Side-chain changes in a minibinder against an Enterococcus YokE-like PH domain

The target was a YokE-like PH domain-containing protein from an unclassified Enterococcus.

Target sequence: MFVLTKRGLQHLAAPYMTAGTAMAYGKWQSFNAPSSRCLLLLDDQCLQILSLNLFCTKVLYAQSIQLTALEEVRFKRHLSVATLHFTHGNQGYRFQLPLTILTLGNWQSVFFSRCDGLLG

Starting binder: QGPYDSQYQIILALLRAAKSLEEVELVRDNYEFEMGDEPERHPPGSPEYEELKRFAAHFARVLEEERREFQ

In silico complex, binder last:
Amino acid sequence: MFVLTKRGLQHLAAPYMTAGTAMAYGKWQSFNAPSSRCLLLLDDQCLQILSLNLFCTKVLYAQSIQLTALEEVRFKRHLSVATLHFTHGNQGYRFQLPLTILTLGNWQSVFFSRCDGLLG
Amino acid sequence: QGPYDSQYQIILALLRAAKSLEEVELVRDNYEFEMGDEPERHPPGSPEYEELKRFAAHFARVLEEERREFQ
């Protein structure tokens, strides 16, 4: 996939989603992989991190973390991106998420609203 | 054509279809987020590196033209 589309990303995320799951695209800055591209999935119980390949055509690695296990959570909106930082298992996690992605409609903003409610 | 050409043409189409300065800047932000580091994933002088550097230079020129349309 060389341009992010709702259909393409929904296809990748489908095995991991439930009806209330919010999804956002971004980059996993604390993880050294062939691509830093990722999807974050958030529901009332868990944050899931799906590491994607370079062209966003497959999930390379998936991790699920209970929200109650996140420590030192910092979620901030900046001029063009939001940052999400937390600690889990003595490891630092850092993500950058665009505030808006033209081809994804309101996905990022819905996810950020959910972050405000669940992580704030 | 190279592996990034189709993606770049779609990004240019989005840039040229922008209806406000806000949309122009959104396309720029999305391009930089997605493609800003991509040349550095390739050896300098490789076909991929050269293609991506040409795209970055071209994008900068078209971006300036589109900005002027709304000022």

All structures and binding effects below were predicted by a model, and experiments might tell a different story.

1. The first round put isoleucine in place of the binder's Leu14, and predicted binding was essentially unchanged. From helix 1, the leucine had rested against target Leu102, whereas the isoleucine leaned on target Val3, and binder Gln7 picked up target Met1. Trading one greasy contact for another apparently came out even, so the starting design remained the current lead.

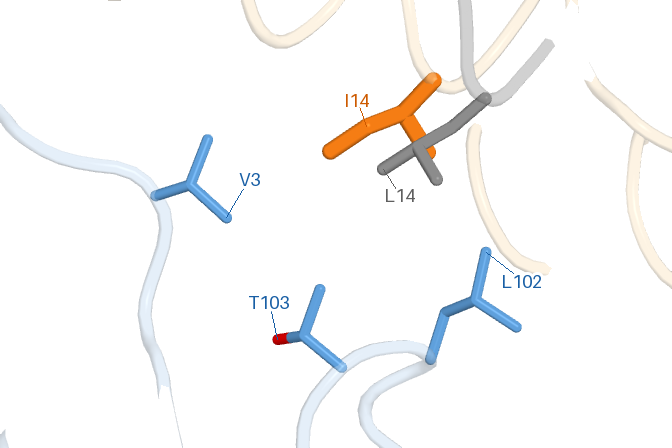
Isoleucine in place of binder Leu14 near target Val3, Leu102 and Thr103, with the old side chain gray, the new one orange and target residues blue. These views use one predicted model apiece and draw its polar contacts as dashes; some don't hold up in repeat predictions, and the text doesn't count them.

2. With tyrosine in place of Leu14 and proline in place of Asp29, the binder's predicted binding was greatly reduced. Leu14 had contacted target Leu102, while Asp29 only grazed target Ser80. The variant could not be placed reliably on the target. Proline may have disrupted helix 2, or tyrosine may have been too bulky, but the two effects could not be separated.

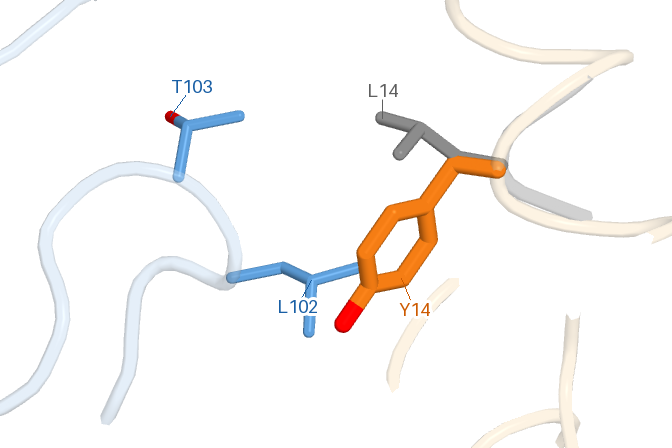
Tyrosine in place of binder Leu14, overlaid on the earlier design's pose beside target Leu102 and Thr103.

3. Tyrosine in place of binder Asp29, on its own, sharply reduced predicted binding and left no dependable bound arrangement. The aspartate's faint contact with target Ser80 did not explain so large a loss. A position with little direct contact was evidently not free to take any side chain.

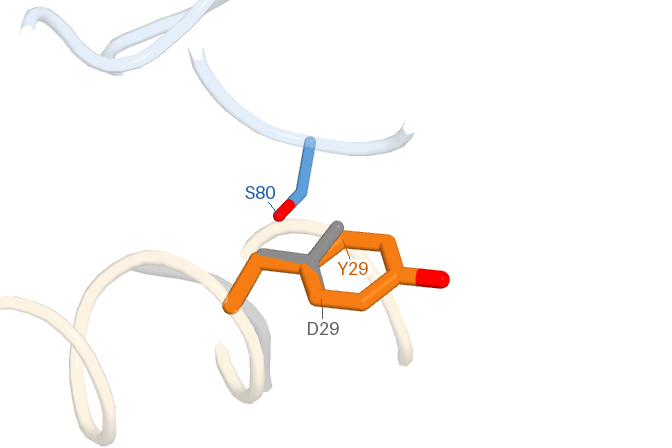
Tyrosine in place of binder Asp29, with target Ser80.

4. Next came methionine in place of binder Glu34, and predicted binding was greatly reduced. This helix 2 glutamate had formed a salt bridge and a backbone hydrogen bond with target Arg37, while lying against target Tyr25 and hydrogen bonding to it. Methionine offered length but no carboxylate, which was probably why no convincing complex emerged.

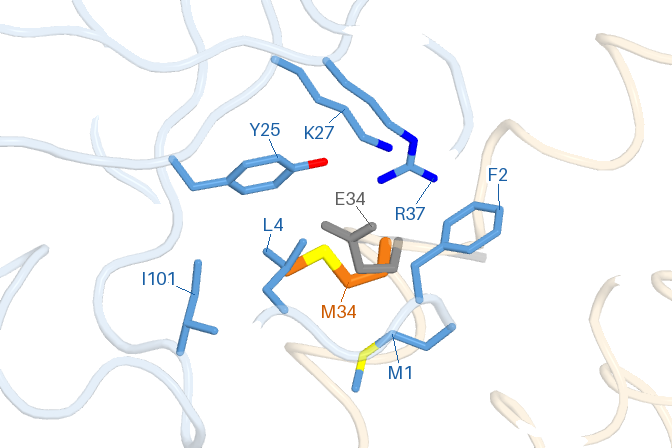
Methionine in place of binder Glu34, among target residues including Tyr25, Lys27 and Arg37.

5. Valine in place of binder Glu34 also reduced predicted binding by a wide margin, again leaving the binder's position uncertain. Short and branched, valine could neither pair with target Arg37 nor offer a side-chain hydrogen bond to target Tyr25. The failure of two differently shaped hydrophobic residues suggested that this site needed the glutamate's polar chemistry.

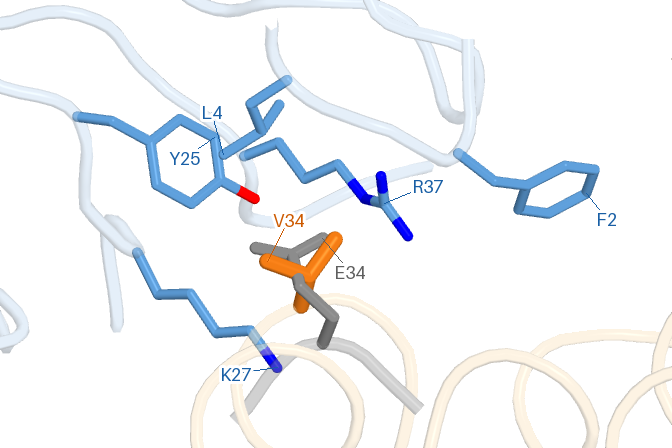
Valine in place of binder Glu34, near target Tyr25, Lys27 and Arg37.

6. Glycine in place of Ser6 and tyrosine in place of Ile10, both in binder helix 1, together improved predicted binding. Isoleucine had reached only target Val3, but the larger ring covered target Phe2 as well. Position 6 stayed at the fringe, and binder Glu38 lost its salt bridge to target Arg37. The broader packing seemed the likelier source of the gain, though this round isolated neither change. Both were carried forward in the current lead.

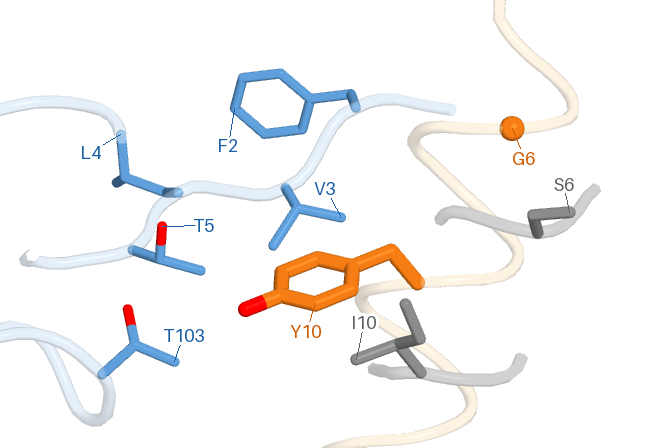
Tyrosine in place of binder Ile10 and glycine in place of Ser6, near target Phe2, Val3, Leu4 and Thr103.

7. With leucine in place of binder Pro3, predicted binding was greatly improved. The proline, in the loop before helix 1, had only brushed target Phe55. Leucine settled against both Leu54 and Phe55 of the target, and the bridge from binder Glu38 to target Arg37 returned. Its longer reach plausibly buried a hydrophobic patch that proline had left exposed. This variant became the current lead.

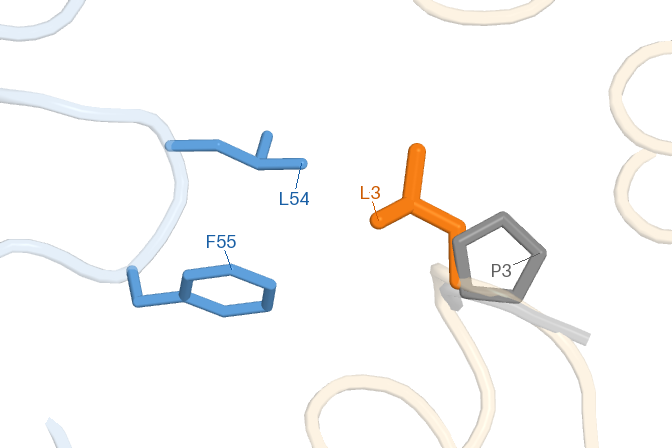
Leucine in place of binder Pro3, with target Leu54 and Phe55.

8. This round combined phenylalanine in place of binder Leu14 with glutamate in place of binder Asp37, and predicted binding was reduced. Phenylalanine kept the leucine's target partners, Leu102 and Thr103. Glutamate preserved the salt bridge to target Lys27 and added hydrogen bonds to target Ser35. However, binder Arg41 lost its hydrogen bond to the backbone of target Pro34 and sat near the similarly charged Lys27, while binder Tyr4 left target Leu54. Such shifts may have outweighed the new contacts, but neither change could be blamed alone.

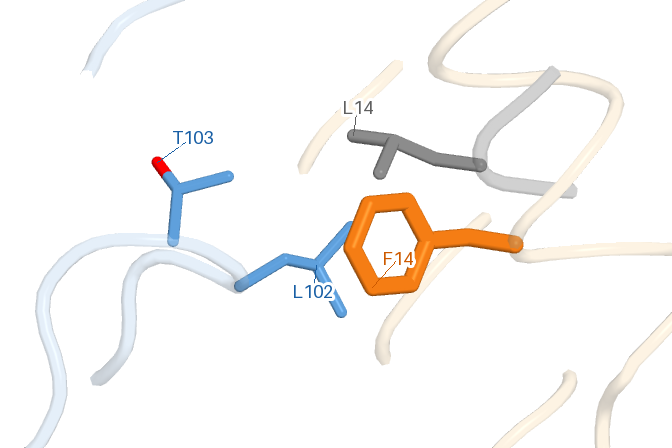
Phenylalanine in place of binder Leu14, with target Leu102 and Thr103.

9. Serine in place of binder Asp37 strongly reduced predicted binding. The aspartate in helix 2 had paired with target Lys27, whereas the short, neutral serine found no lasting partner. Binder Tyr4 also slipped off target Leu54. The simplest reading was that the lysine needed a negative charge opposite it.

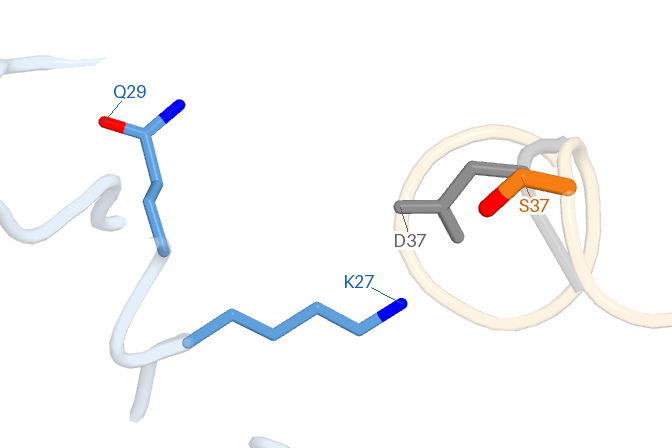
Serine in place of binder Asp37, with target Lys27 and Gln29.

10. The binder then received phenylalanine in place of Leu3 and glycine in place of Tyr10, which reduced predicted binding. Phenylalanine still covered target Leu54 and Phe55. In the current lead, Tyr10 had lain against target Phe2 and Val3 and hydrogen bonded to target Thr103 and the backbone of target Leu4, but glycine scarcely reached Val3. Binder Glu38 lost its salt bridge too. Removing the tyrosine looked the costlier change, although the pairing left that unproven.

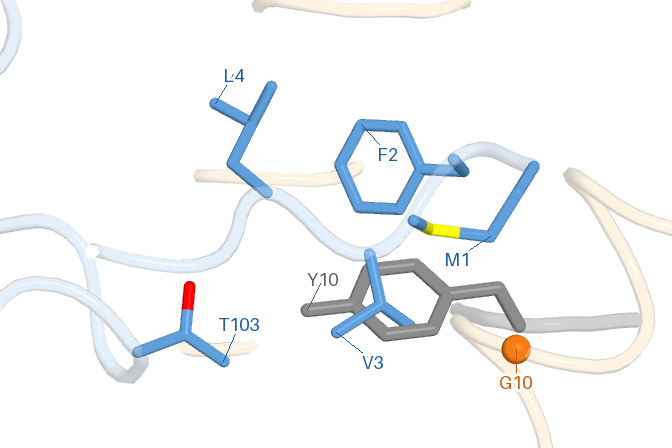
Glycine in place of binder Tyr10, near target Phe2, Val3, Leu4 and Thr103.

11. Methionine in place of Glu23, in binder helix 2, reduced predicted binding. Both side chains made only glancing contact with target Leu102, and binder Leu14 lost touch with target Thr103. These small differences did not clearly account for the result.

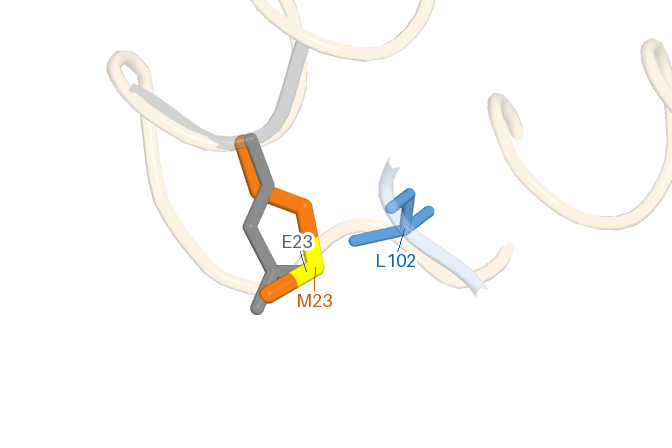
Methionine in place of binder Glu23, with target Leu102.

12. When the binder carried threonine in place of Asp29 and tryptophan in place of Asn30, predicted binding was greatly reduced. Threonine met target Ser80, and tryptophan spread over target Leu4, Tyr25 and Ile101. Gone, though, were the asparagine's hydrogen bonds to the target backbone at Thr100 and Leu102, along with binder Leu14's contact with Leu102. Extra packing probably could not replace a small amide fitted to that loop, but the change at position 29 may also have contributed.

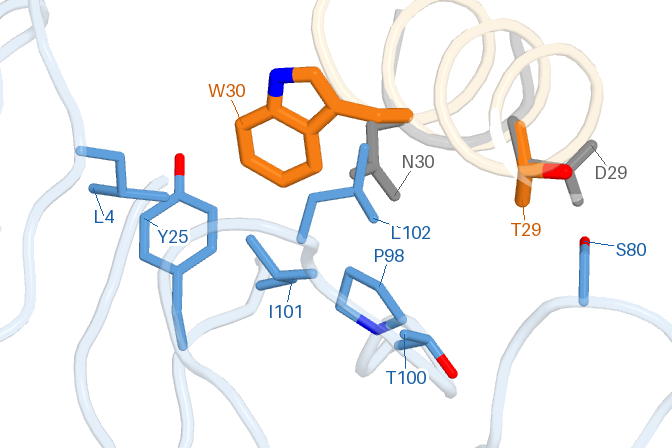
Tryptophan in place of binder Asn30 and threonine in place of Asp29, near target Leu4, Tyr25, Ser80 and Thr100 through Leu102.

13. Aspartate in place of binder Phe33 severely reduced predicted binding. From helix 2, the ring had nestled among the target's strand residues Tyr25, Gly26, Lys27, Val81, Gln96 and Pro98, and the residue also made a backbone hydrogen bond with Lys27. The variant had no trustworthy docking position. A small, charged side chain would presumably leave that space unfilled and be costly to bury.

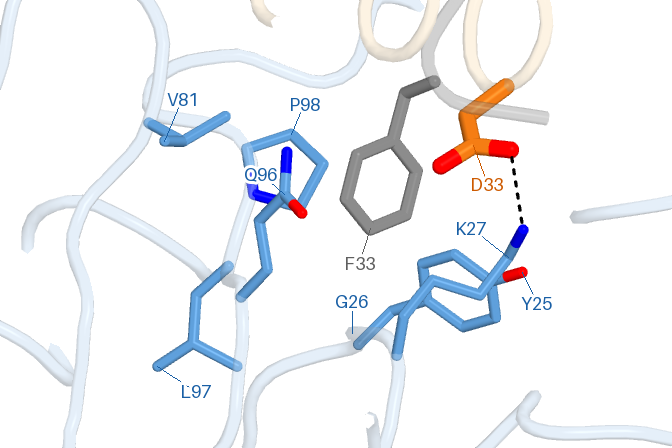
Aspartate in place of binder Phe33, among target residues including Tyr25, Lys27, Val81, Gln96 and Pro98.

14. Methionine in place of Gln7, in binder helix 1, improved predicted binding. Glutamine had touched target Phe2 and hydrogen bonded to the backbone of target Leu54. Methionine gave up that bond and packed against both residues. A flexible nonpolar chain seemed to suit these hydrophobic neighbours better than an amide did, and the change joined the current lead.

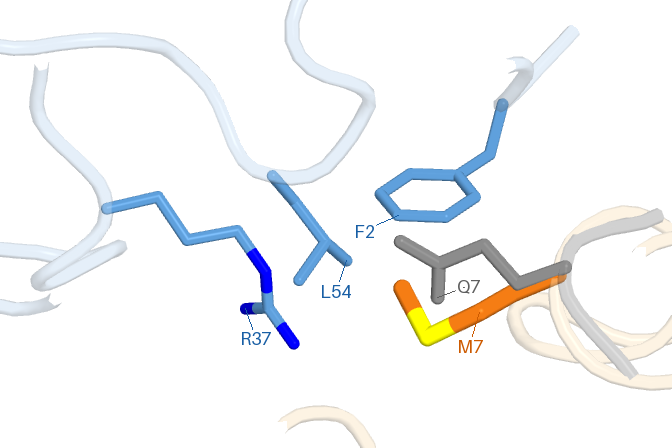
Methionine in place of binder Gln7, with target Phe2, Arg37 and Leu54.

15. With glutamate in place of binder Tyr10, predicted binding was reduced. Tyrosine had spanned target Phe2, Val3 and Leu4, hydrogen bonding to the Leu4 backbone and to target Thr103. Glutamate retained only the Phe2 contact. New packing by binder Met7 on target Phe55 and binder Ile11 on target Phe2 did not make up the difference. This single change supported the value of tyrosine's ring and hydroxyl, without showing which mattered more.

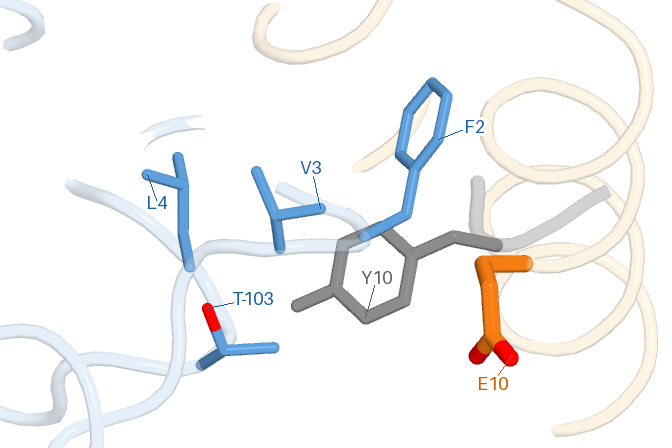
Glutamate in place of binder Tyr10, with target Phe2, Val3, Leu4 and Thr103.

16. Aspartate in place of Leu26, in binder helix 2, reduced predicted binding. Both residues lay against target Thr100 and Leu102, so the likely cost was setting a charge against a largely nonpolar surface. Binder Glu23 also lost contact with Leu102, and added packing by binder Tyr10 and Asp29 did not compensate.

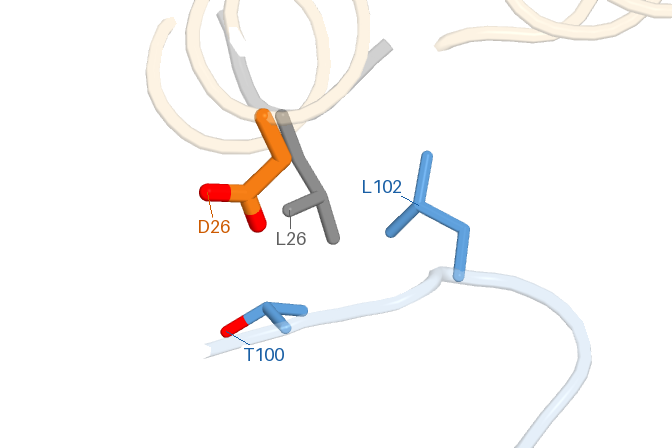
Aspartate in place of binder Leu26, with target Thr100 and Leu102.

The best design overall came from round 14, with predicted binding greatly improved over the start. It carried leucine in place of Pro3, glycine in place of Ser6, methionine in place of Gln7 and tyrosine in place of Ile10.

Final binder: QGLYDGMYQYILALLRAAKSLEEVELVRDNYEFEMGDEPERHPPGSPEYEELKRFAAHFARVLEEERREFQ

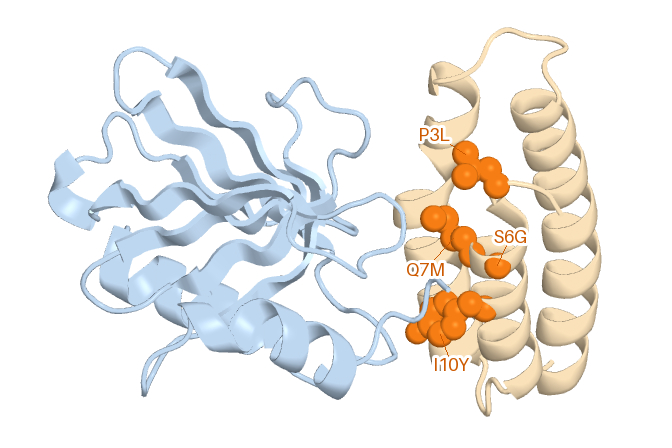
The whole final complex, with the target pale blue, the binder pale orange and side chains that differ from the start as orange spheres.

On binder helix 2, the predictions favored keeping the original chemistry. That meant aromatic Phe33 against the target's strands, the Asn30 amide on the backbone of target Thr100 and Leu102, and nonpolar Leu26 beside that same loop. They also favored acidic side chains facing the target's positive charges, with binder Glu34 opposite target Arg37 and binder Asp37 opposite target Lys27.

The predicted gains came near the binder's N-terminus, where the target's loops offered hydrophobic surface. The preferred binder residues were leucine at position 3 for target Leu54 and Phe55, methionine at 7 for target Phe2 and Leu54, and tyrosine at 10 for target Phe2 through Leu4 and Thr103. Binder position 14 accepted leucine or isoleucine, while glycine at 6 was never tested alone.

The predictions argued against neutralizing binder Glu34 or Asp37, putting acids at positions 10, 26 or 33, and assuming that lightly contacting residues such as Glu23 and Asp29 were expendable. More contacts did not by themselves improve predicted binding, which appeared to depend on matching each side chain to the surface it faced.